# Mutating a nanobody against a DUF6314 domain-containing protein

The target, a DUF6314 domain-containing protein from Aliiroseovarius: MRLADFLGEWQIEREVAEETGAVHRLSGAAVFSAEPGGLLYREEGQLVTENGASFAASRVYHWCGLGDGRVKVLFADGRDFHMIDLTVAQPEDLHWCDPDQYRVSFDFSLWPTWQSVWNVSGPRKGYRMVTRYRR

The starting nanobody, numbered sequentially along its chain: QVQLQESGGGLVQPGGSLRLSCAASGSIFFNDTVGWYRQAPGKQREPVAISDFFLAPAYAEPVKGRFTISRDNAQNKVYLQMNSLKPEDTAVYYCWLKASRDGRSSWGQGTQVTVSS

Predicted structure:
């Protein structure tokens, strides 16, 4: 995989399962657009809770290519978030934000369908978030 | 401890809209929980909207579909968009942050929202 392979629009479906048993779902789109040093990631969608309520949701990340097949993912404000090794089919990383642990894995093995999985744990939070991408 | 300051309150007619802003004096960390509470005269303070970075926002039943919480981590701000306002939304609105590091809450001083014809 190369960073340029992500350019453009993706349909997304997301499920979040909290340790409490609550489940949330989102459907929407993610768009990668070119910017200096990499791609701007923007997602937008409708997040639906277990009770059927619907909310608009959006996120922005910077995907910065490192020149060796790795991508540094930054929050919108430019702070480091995590890394993706595009040379492997199922890369993983860990972001520590004391006292919480944010573990991510990707699966590119069925390209152009791919997914991310976040497992988040801490003293006062716990959930799993799965996002599936297709075009 | 982060200090919070609300703005954007005021008088509005029923059916109108307001956008509340909350400025933090320090960093809002991505794993902190943010929210809005309100207190009407003679009533207890109640949650209105609560947001985590990855989770769906939780809203009080009376405001679902009408209010939207958002956050701007780059500017250390939290917002509440209030649409289709009703007289029963009249209250002092408080910005709230719960630091994930220690579980402690910080509160703003409040901003008055009055919905009246």
């Amino acid at each position: 995989m190369r960073l340029a392979d992500f350019l453009g629009e993706w349909q997304i479906e997301r499920e979040v399962a909290e340790e409490t048993g609550a489940v949330h779902r989102l459907s929407g789109a993610a768009v990668f657009s070119a910017e200096p040093g990499g791609l701007l990631y923007r997602e937008e969608g409708q997040l639906v809770t277990e009770n059927g309520a619907s909310f608009a949701a959006s996120r922005v990340y910077h995907w910065c290519g490192l020149g060796d097949g790795r991508v540094k993912v930054l929050f919108a404000d430019g702070r480091d978030f995590h890394m993706i090794d595009l040379t492997v089919a199922q890369p993983e990383d860990l972001h520590w934000c004391d006292p919480d642990q944010y573990r991510v894995s990707f699966d590119f093995s069925l390209w152009p369908t791919w997914q991310s999985v976040w497992n988040v744990s801490g003293p006062r939070k716990g959930y799993r978030m799965v996002t599936r991408y297709r075009r | 401890q982060v200090q919070l300051q609300e703005s954007g309150g005021g008088l509005v007619q029923p059916g109108g809209s307001l956008r509340l802003s909350c400025a933090a004096s320090g960093s809002i960390f991505f794993n902190d929980t943010v929210g809005w509470y309100r207190q009407a005269p003679g009533k207890q303070r109640e949650p209105v909207a609560i947001s985590d970075f990855f989770l769906a926002p939780a809203y009080a039943e009376p405001v679902k579909g009408r209010f939207t919480i958002s956050r701007d981590n780059a500017q250390n701000k939290v917002y509440l968009q209030m649409n289709s306002l009703k007289p029963e939304d009249t209250a002092v609105y408080y910005c709230w942050l719960k630091a994930s590091r220690d579980g402690r809450s910080s509160w703003g001083q409040g901003t008055q929202v009055t919905v009246s014809s």

All structures here are computed, and every outcome is a prediction from a modeled interface rather than a measurement.

## L55F

What happens when Leu55 in the binder's CDR2 becomes phenylalanine?

L55F brings a large predicted loss. Leu55 rests against the target's Glu18 and Tyr127, and the ring may be too bulky there, but the mutant yields no reliable structure to check.

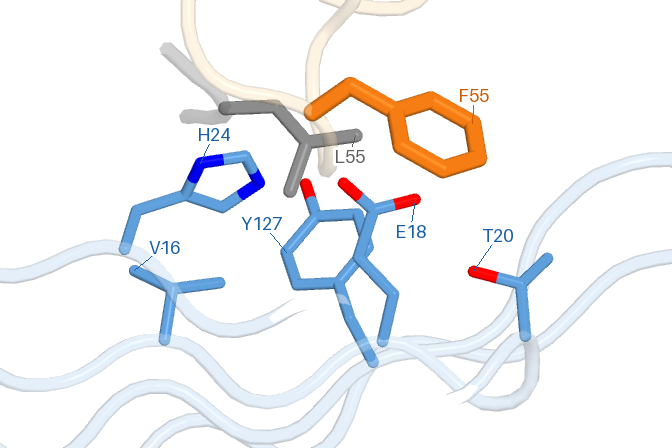
L55F overlaid on the earlier pose near target Glu18 and Tyr127, with the old side chain gray, the new one orange and target residues blue. The close-ups each come from a single predicted structure, whose polar contacts are dashed; only those that persist from model to model count as bonds in the text.

## A56G

How does the binder fare without the methyl group of Ala56 in CDR2?

A56G comes out far ahead in the prediction and becomes the working design. Ala56 only grazes the target's His24 and Leu47, whereas Gly56 hydrogen bonds through its backbone to target Arg59. The binder shifts, its Asp52 also bonds to Arg59, and its Phe30 trades target Phe81, His95 and Tyr102 for Arg79. Glycine's flexibility plausibly lets the loop settle against the Arg59 strand.

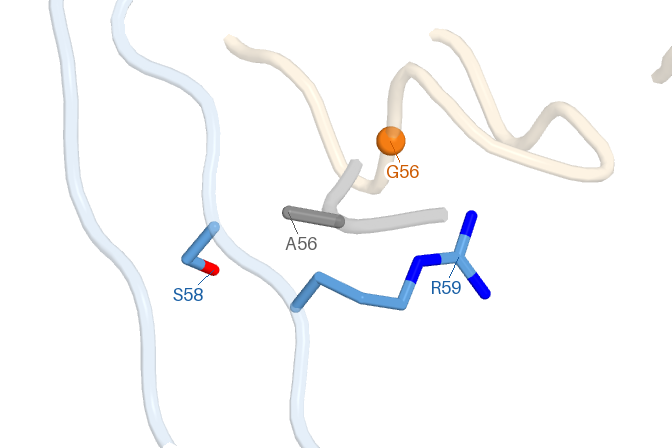
A56G near target Ser58 and Arg59, with the old binder overlaid on the new pose.

## D102S

Does it matter if Asp102 in the binder's CDR3 becomes serine?

D102S leaves predicted affinity about level and is not kept. Asp102 hardly reaches the target's Arg124, so its charge probably contributes little. Ser102 makes a backbone hydrogen bond to that arginine, with no evident benefit.

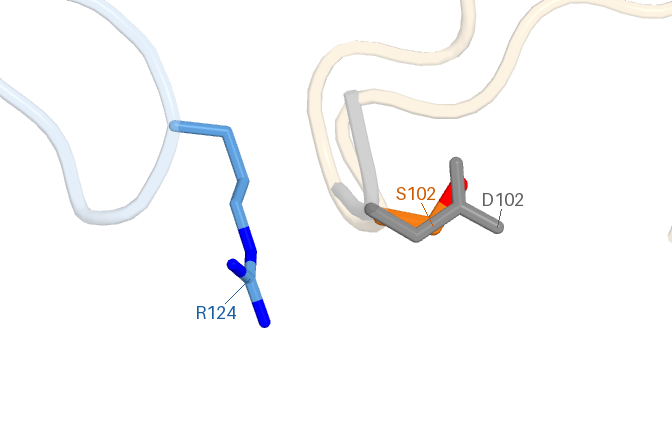
D102S beside target Arg124.

## N31D

What does a negative charge do at the binder's Asn31 in CDR1?

The predicted effect of N31D is strongly negative. Asn31 hydrogen bonds to the target's Asp100 and to the backbone of Cys97 and Asp98, while its own backbone bonds to Lys125. The mutant cannot be placed with confidence. Aspartate likely suffers from losing the amide donor and bringing a negative charge near two acidic residues.

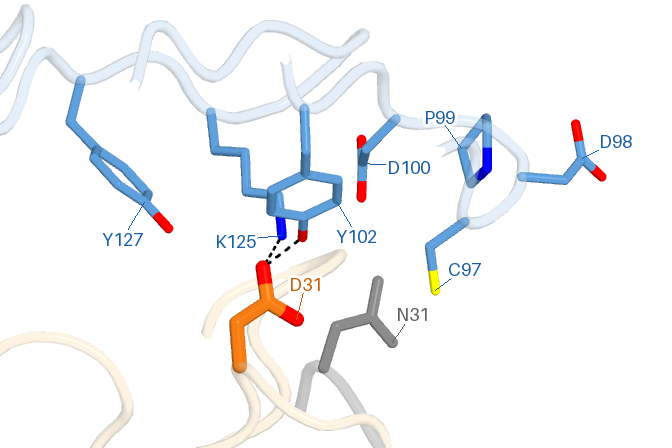
N31D among target Cys97, Asp98, Asp100 and Lys125.

## F30L

How does leucine compare with the binder's Phe30 in CDR1?

F30L ranks far worse. Phe30 lies against the target's Phe75, Arg79 and Cys97, and leucine keeps only Cys97. Binder Asn31 also loses its bond to target Asp98, so the cost may involve a disturbed loop as well as lost packing.

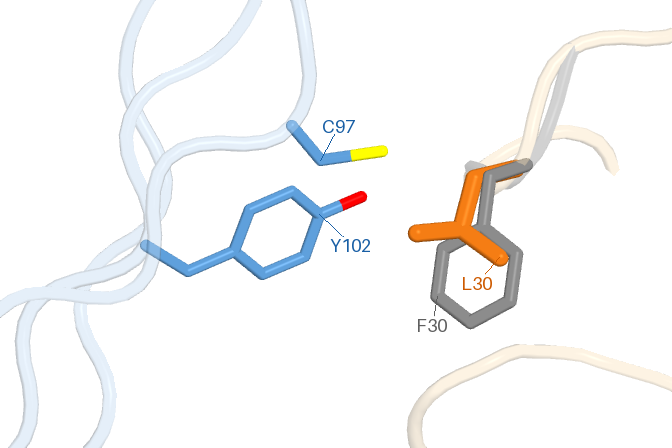
F30L near target Cys97 and Tyr102, with the old binder overlaid on the new pose.

## F54I and R101S

What follows from pairing F54I in CDR2 with R101S in CDR3?

Predicted affinity is much lower. Binder Phe54 sits among the target's Phe81, Tyr102, Trp118, Tyr127 and Met129, and isoleucine keeps all but Tyr127. Ile54 gains a backbone bond to target Arg59, but binder Asp52, Phe53 and Gly56 lose theirs. Ser101 gives up the arginine's salt bridge to target Asp98. Either mutation could be responsible.

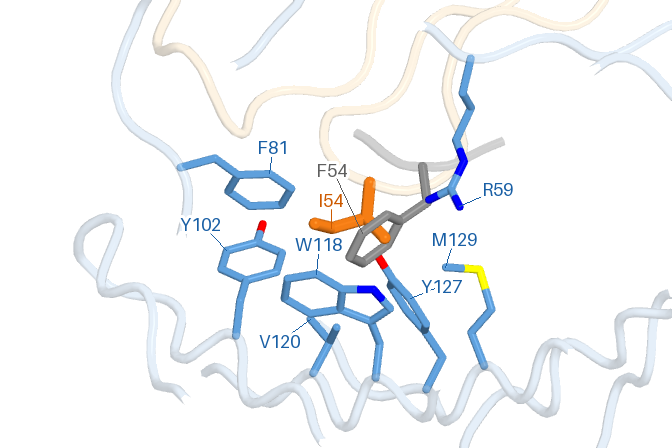
F54I among target Arg59, Phe81, Tyr102, Trp118, Tyr127 and Met129.

## G103S

What if Gly103 in the binder's CDR3 gains a small side chain?

G103S falls far behind in the prediction. The glycine only brushes target Arg124, and the serine only brushes Thr20, but the whole binder moves. It gains salt bridges to the target's Arg124 and Lys125, while its Phe30 leaves Phe75 and Arg79 and its Asn31 loses the bond to Cys97. The loop's shape may depend on glycine.

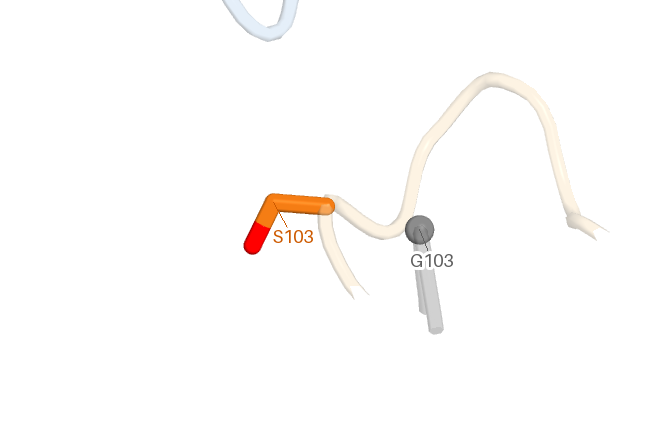
G103S, with the old binder overlaid on the new pose and no target residue close enough to draw.

## S100A

What is the effect of removing the hydroxyl from binder Ser100 in CDR3?

S100A gives a large predicted loss. Ser100 hydrogen bonds to the target's Asp100 and Lys125, while alanine merely skims Arg124. Binder Asn31 also lets go of target Cys97, suggesting that the serine helps hold a shared polar network together.

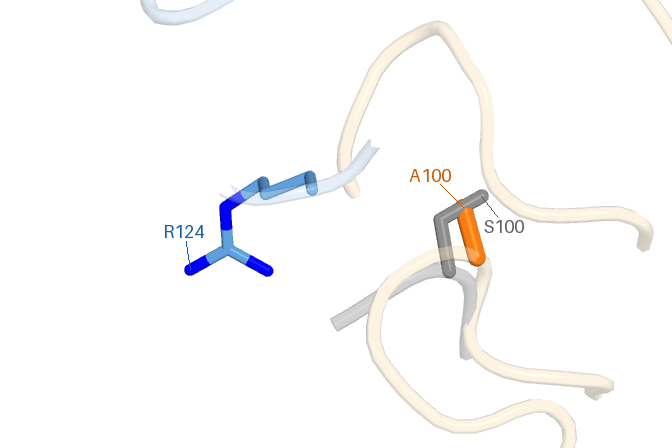
S100A near target Arg124, with the old binder overlaid on the new pose.

## F30I and F54L

Where does the binder stand with both F30I in CDR1 and F54L in CDR2?

The pair ranks about the same as the working design and is set aside. Leu54 reaches the same hydrophobic target residues as phenylalanine, while Ile30 only lightly touches the target's Phe75, Arg79 and Cys97. A ring therefore seems dispensable at both positions in this combination. The contacts do not explain why Ile30 is tolerated here when Leu30 alone is not.

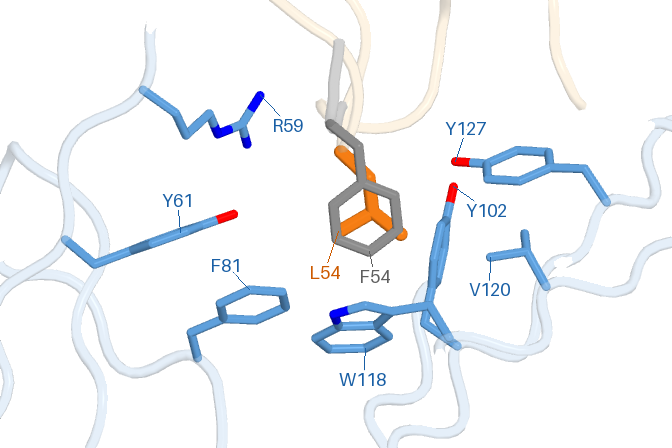
F54L among target Phe81, Tyr102, Trp118 and Tyr127.

## F54E and G103E

What do two glutamates do, F54E in CDR2 and G103E in CDR3?

This mutant ranks far worse and has no dependable modeled complex. Glu54 would put a charge into the hydrophobic pocket around target Trp118, and Glu103 replaces a glycine where even serine is costly. Either could account for the result.

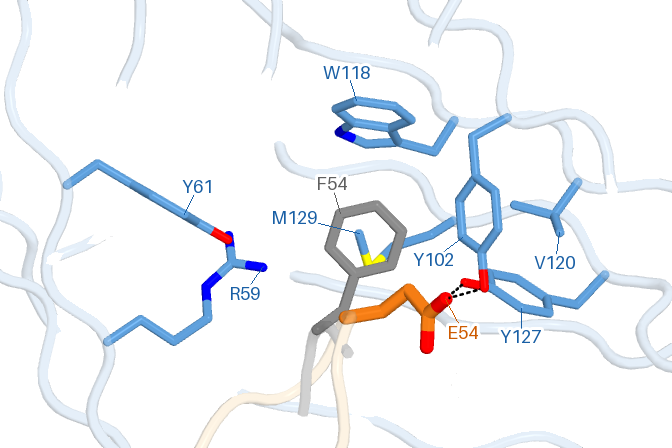
F54E near target Tyr102, Trp118, Tyr127 and Met129.

## A58L

How does a larger hydrophobic side chain fare at binder Ala58 in CDR2?

A58L is a predicted gain and joins A56G in the working design. Alanine touches only the target's Ala57, while leucine also reaches Leu47 and Phe55. Covering this nonpolar patch appears to outweigh the loss of backbone bonds from binder Asp52 and Phe53 to target Arg59.

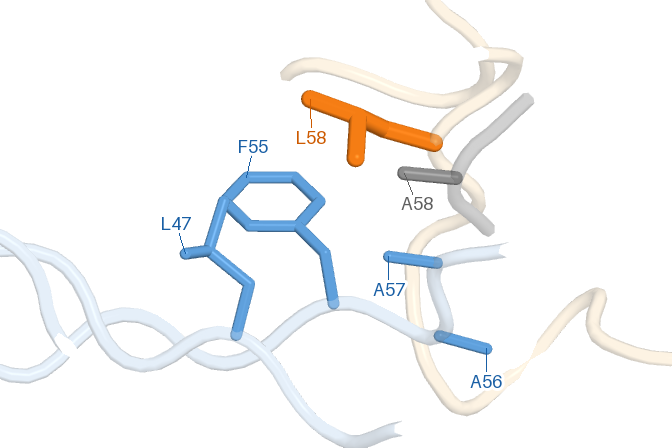
A58L beside target Leu47, Phe55, Ala56 and Ala57.

## F54L and P57L

What happens when F54L is combined with P57L, also in CDR2?

Predicted affinity is higher, and both mutations enter the working design. Leu54 retains the backbone bond to target Arg59 and the pocket contacts except Val120. Pro57 scarcely meets the target, but Leu57 forms a backbone-to-backbone hydrogen bond with its Ser58. Proline lacks an amide hydrogen, so replacing it may allow pairing with that strand, although neither mutation is tested alone.

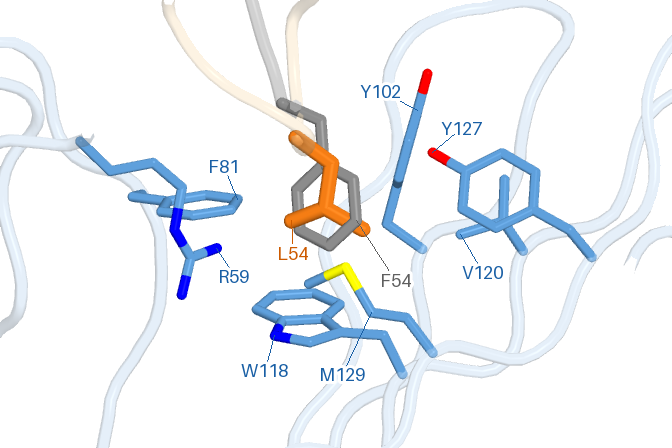
F54L among target Arg59, Phe81, Tyr102, Trp118, Val120 and Tyr127.

## D52S

How does serine compare with the binder's Asp52 in CDR2?

D52S has a strongly negative predicted effect. By now Asp52 only grazes target Tyr127, and Ser52 only grazes Arg59, so direct contacts explain little. Binder Phe30 moves off target Arg79 toward Phe75, Phe81 and His95, and binder Asn31 loses its bond to Asp98. The aspartate may support the loops or attract target Lys125, its salt bridge partner in the starting design.

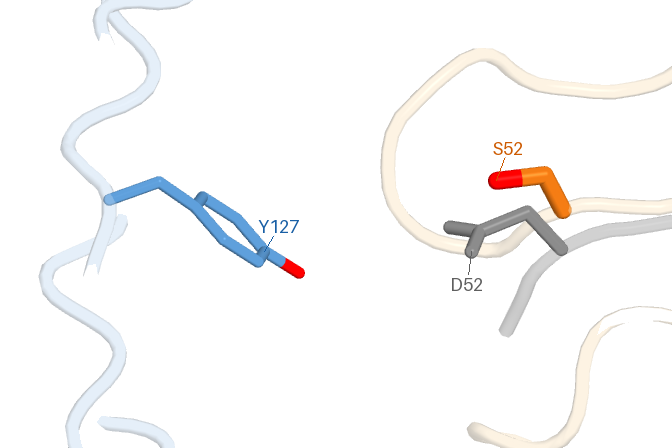
D52S near target Tyr127.

## L58I and S100I

What comes of two isoleucines, L58I in CDR2 and S100I in CDR3?

The mutant comes out behind in the prediction. Ile58 keeps the target's Leu47 and Phe55 but loses Ala57. Ile100 lies against target Pro99, Asp100 and Lys125 without the serine's hydrogen bonds. Both changes could contribute.

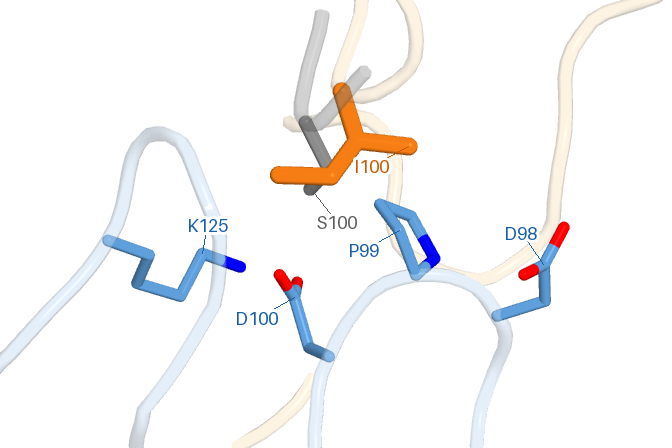
S100I near target Asp98, Pro99, Asp100 and Lys125.

## S100F

What does an aromatic ring do in place of binder Ser100?

S100F ranks worse. The ring contacts the target's Asp100, Tyr102, Val120 and Lys125, but the serine's hydrogen bonds disappear, as do those from binder Asn31 to target Cys97, Asp98 and Lys125. Added packing seems to repay only part of the lost polar bonding.

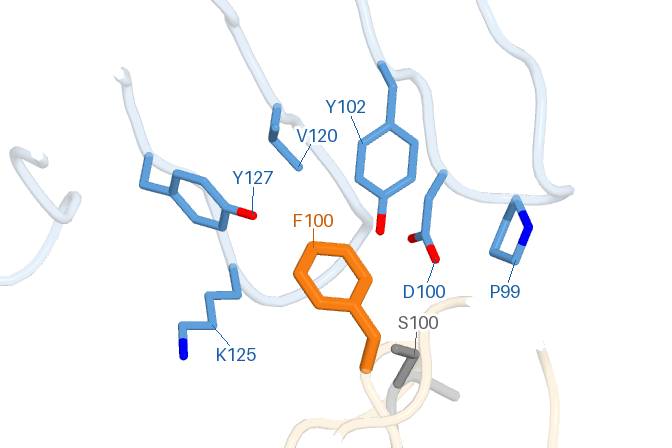
S100F among target Asp100, Tyr102, Val120 and Lys125.

## The resulting design

The best design carries F54L, A56G, P57L and A58L, all in CDR2. It ranks far better than the start, with a confidently predicted interface.

Its sequence: QVQLQESGGGLVQPGGSLRLSCAASGSIFFNDTVGWYRQAPGKQREPVAISDFLLGLLYAEPVKGRFTISRDNAQNKVYLQMNSLKPEDTAVYYCWLKASRDGRSSWGQGTQVTVSS

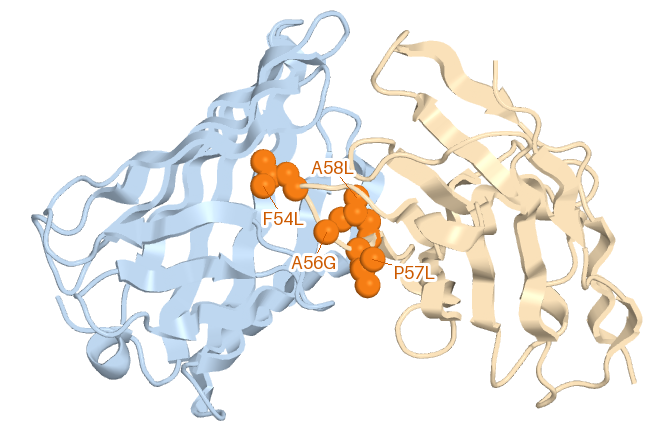
The final complex, with the target pale blue, the binder pale orange and side chains that differ from the start as orange spheres.

## What does this target want from a binder?

The predictions favor a CDR2 that hydrogen bonds through its backbone along the target strand from Ala56 to Arg59. Glycine at binder position 56 gives the largest step, and leucine in place of Pro57 accompanies a further one.

They also favor hydrophobic side chains on the target's nonpolar surfaces. Binder Leu58 covers target Leu47, Phe55 and Ala57, and binder Phe53 meets Phe75, Phe81, His95 and Tyr102. Leucine or phenylalanine at binder position 54 suits the pocket around target Trp118.

The target loop from Asp98 to Asp100 and nearby Lys125 appear to need polar partners: the binder's Asn31 and Ser100 for hydrogen bonds, and probably Arg101 for a salt bridge.

The predictions argue against a negative charge at binder position 31, a nonpolar residue at 100, phenylalanine at 55 and leucine at 30. They also favor keeping the binder's Asp52 and Gly103, even though both make little direct contact.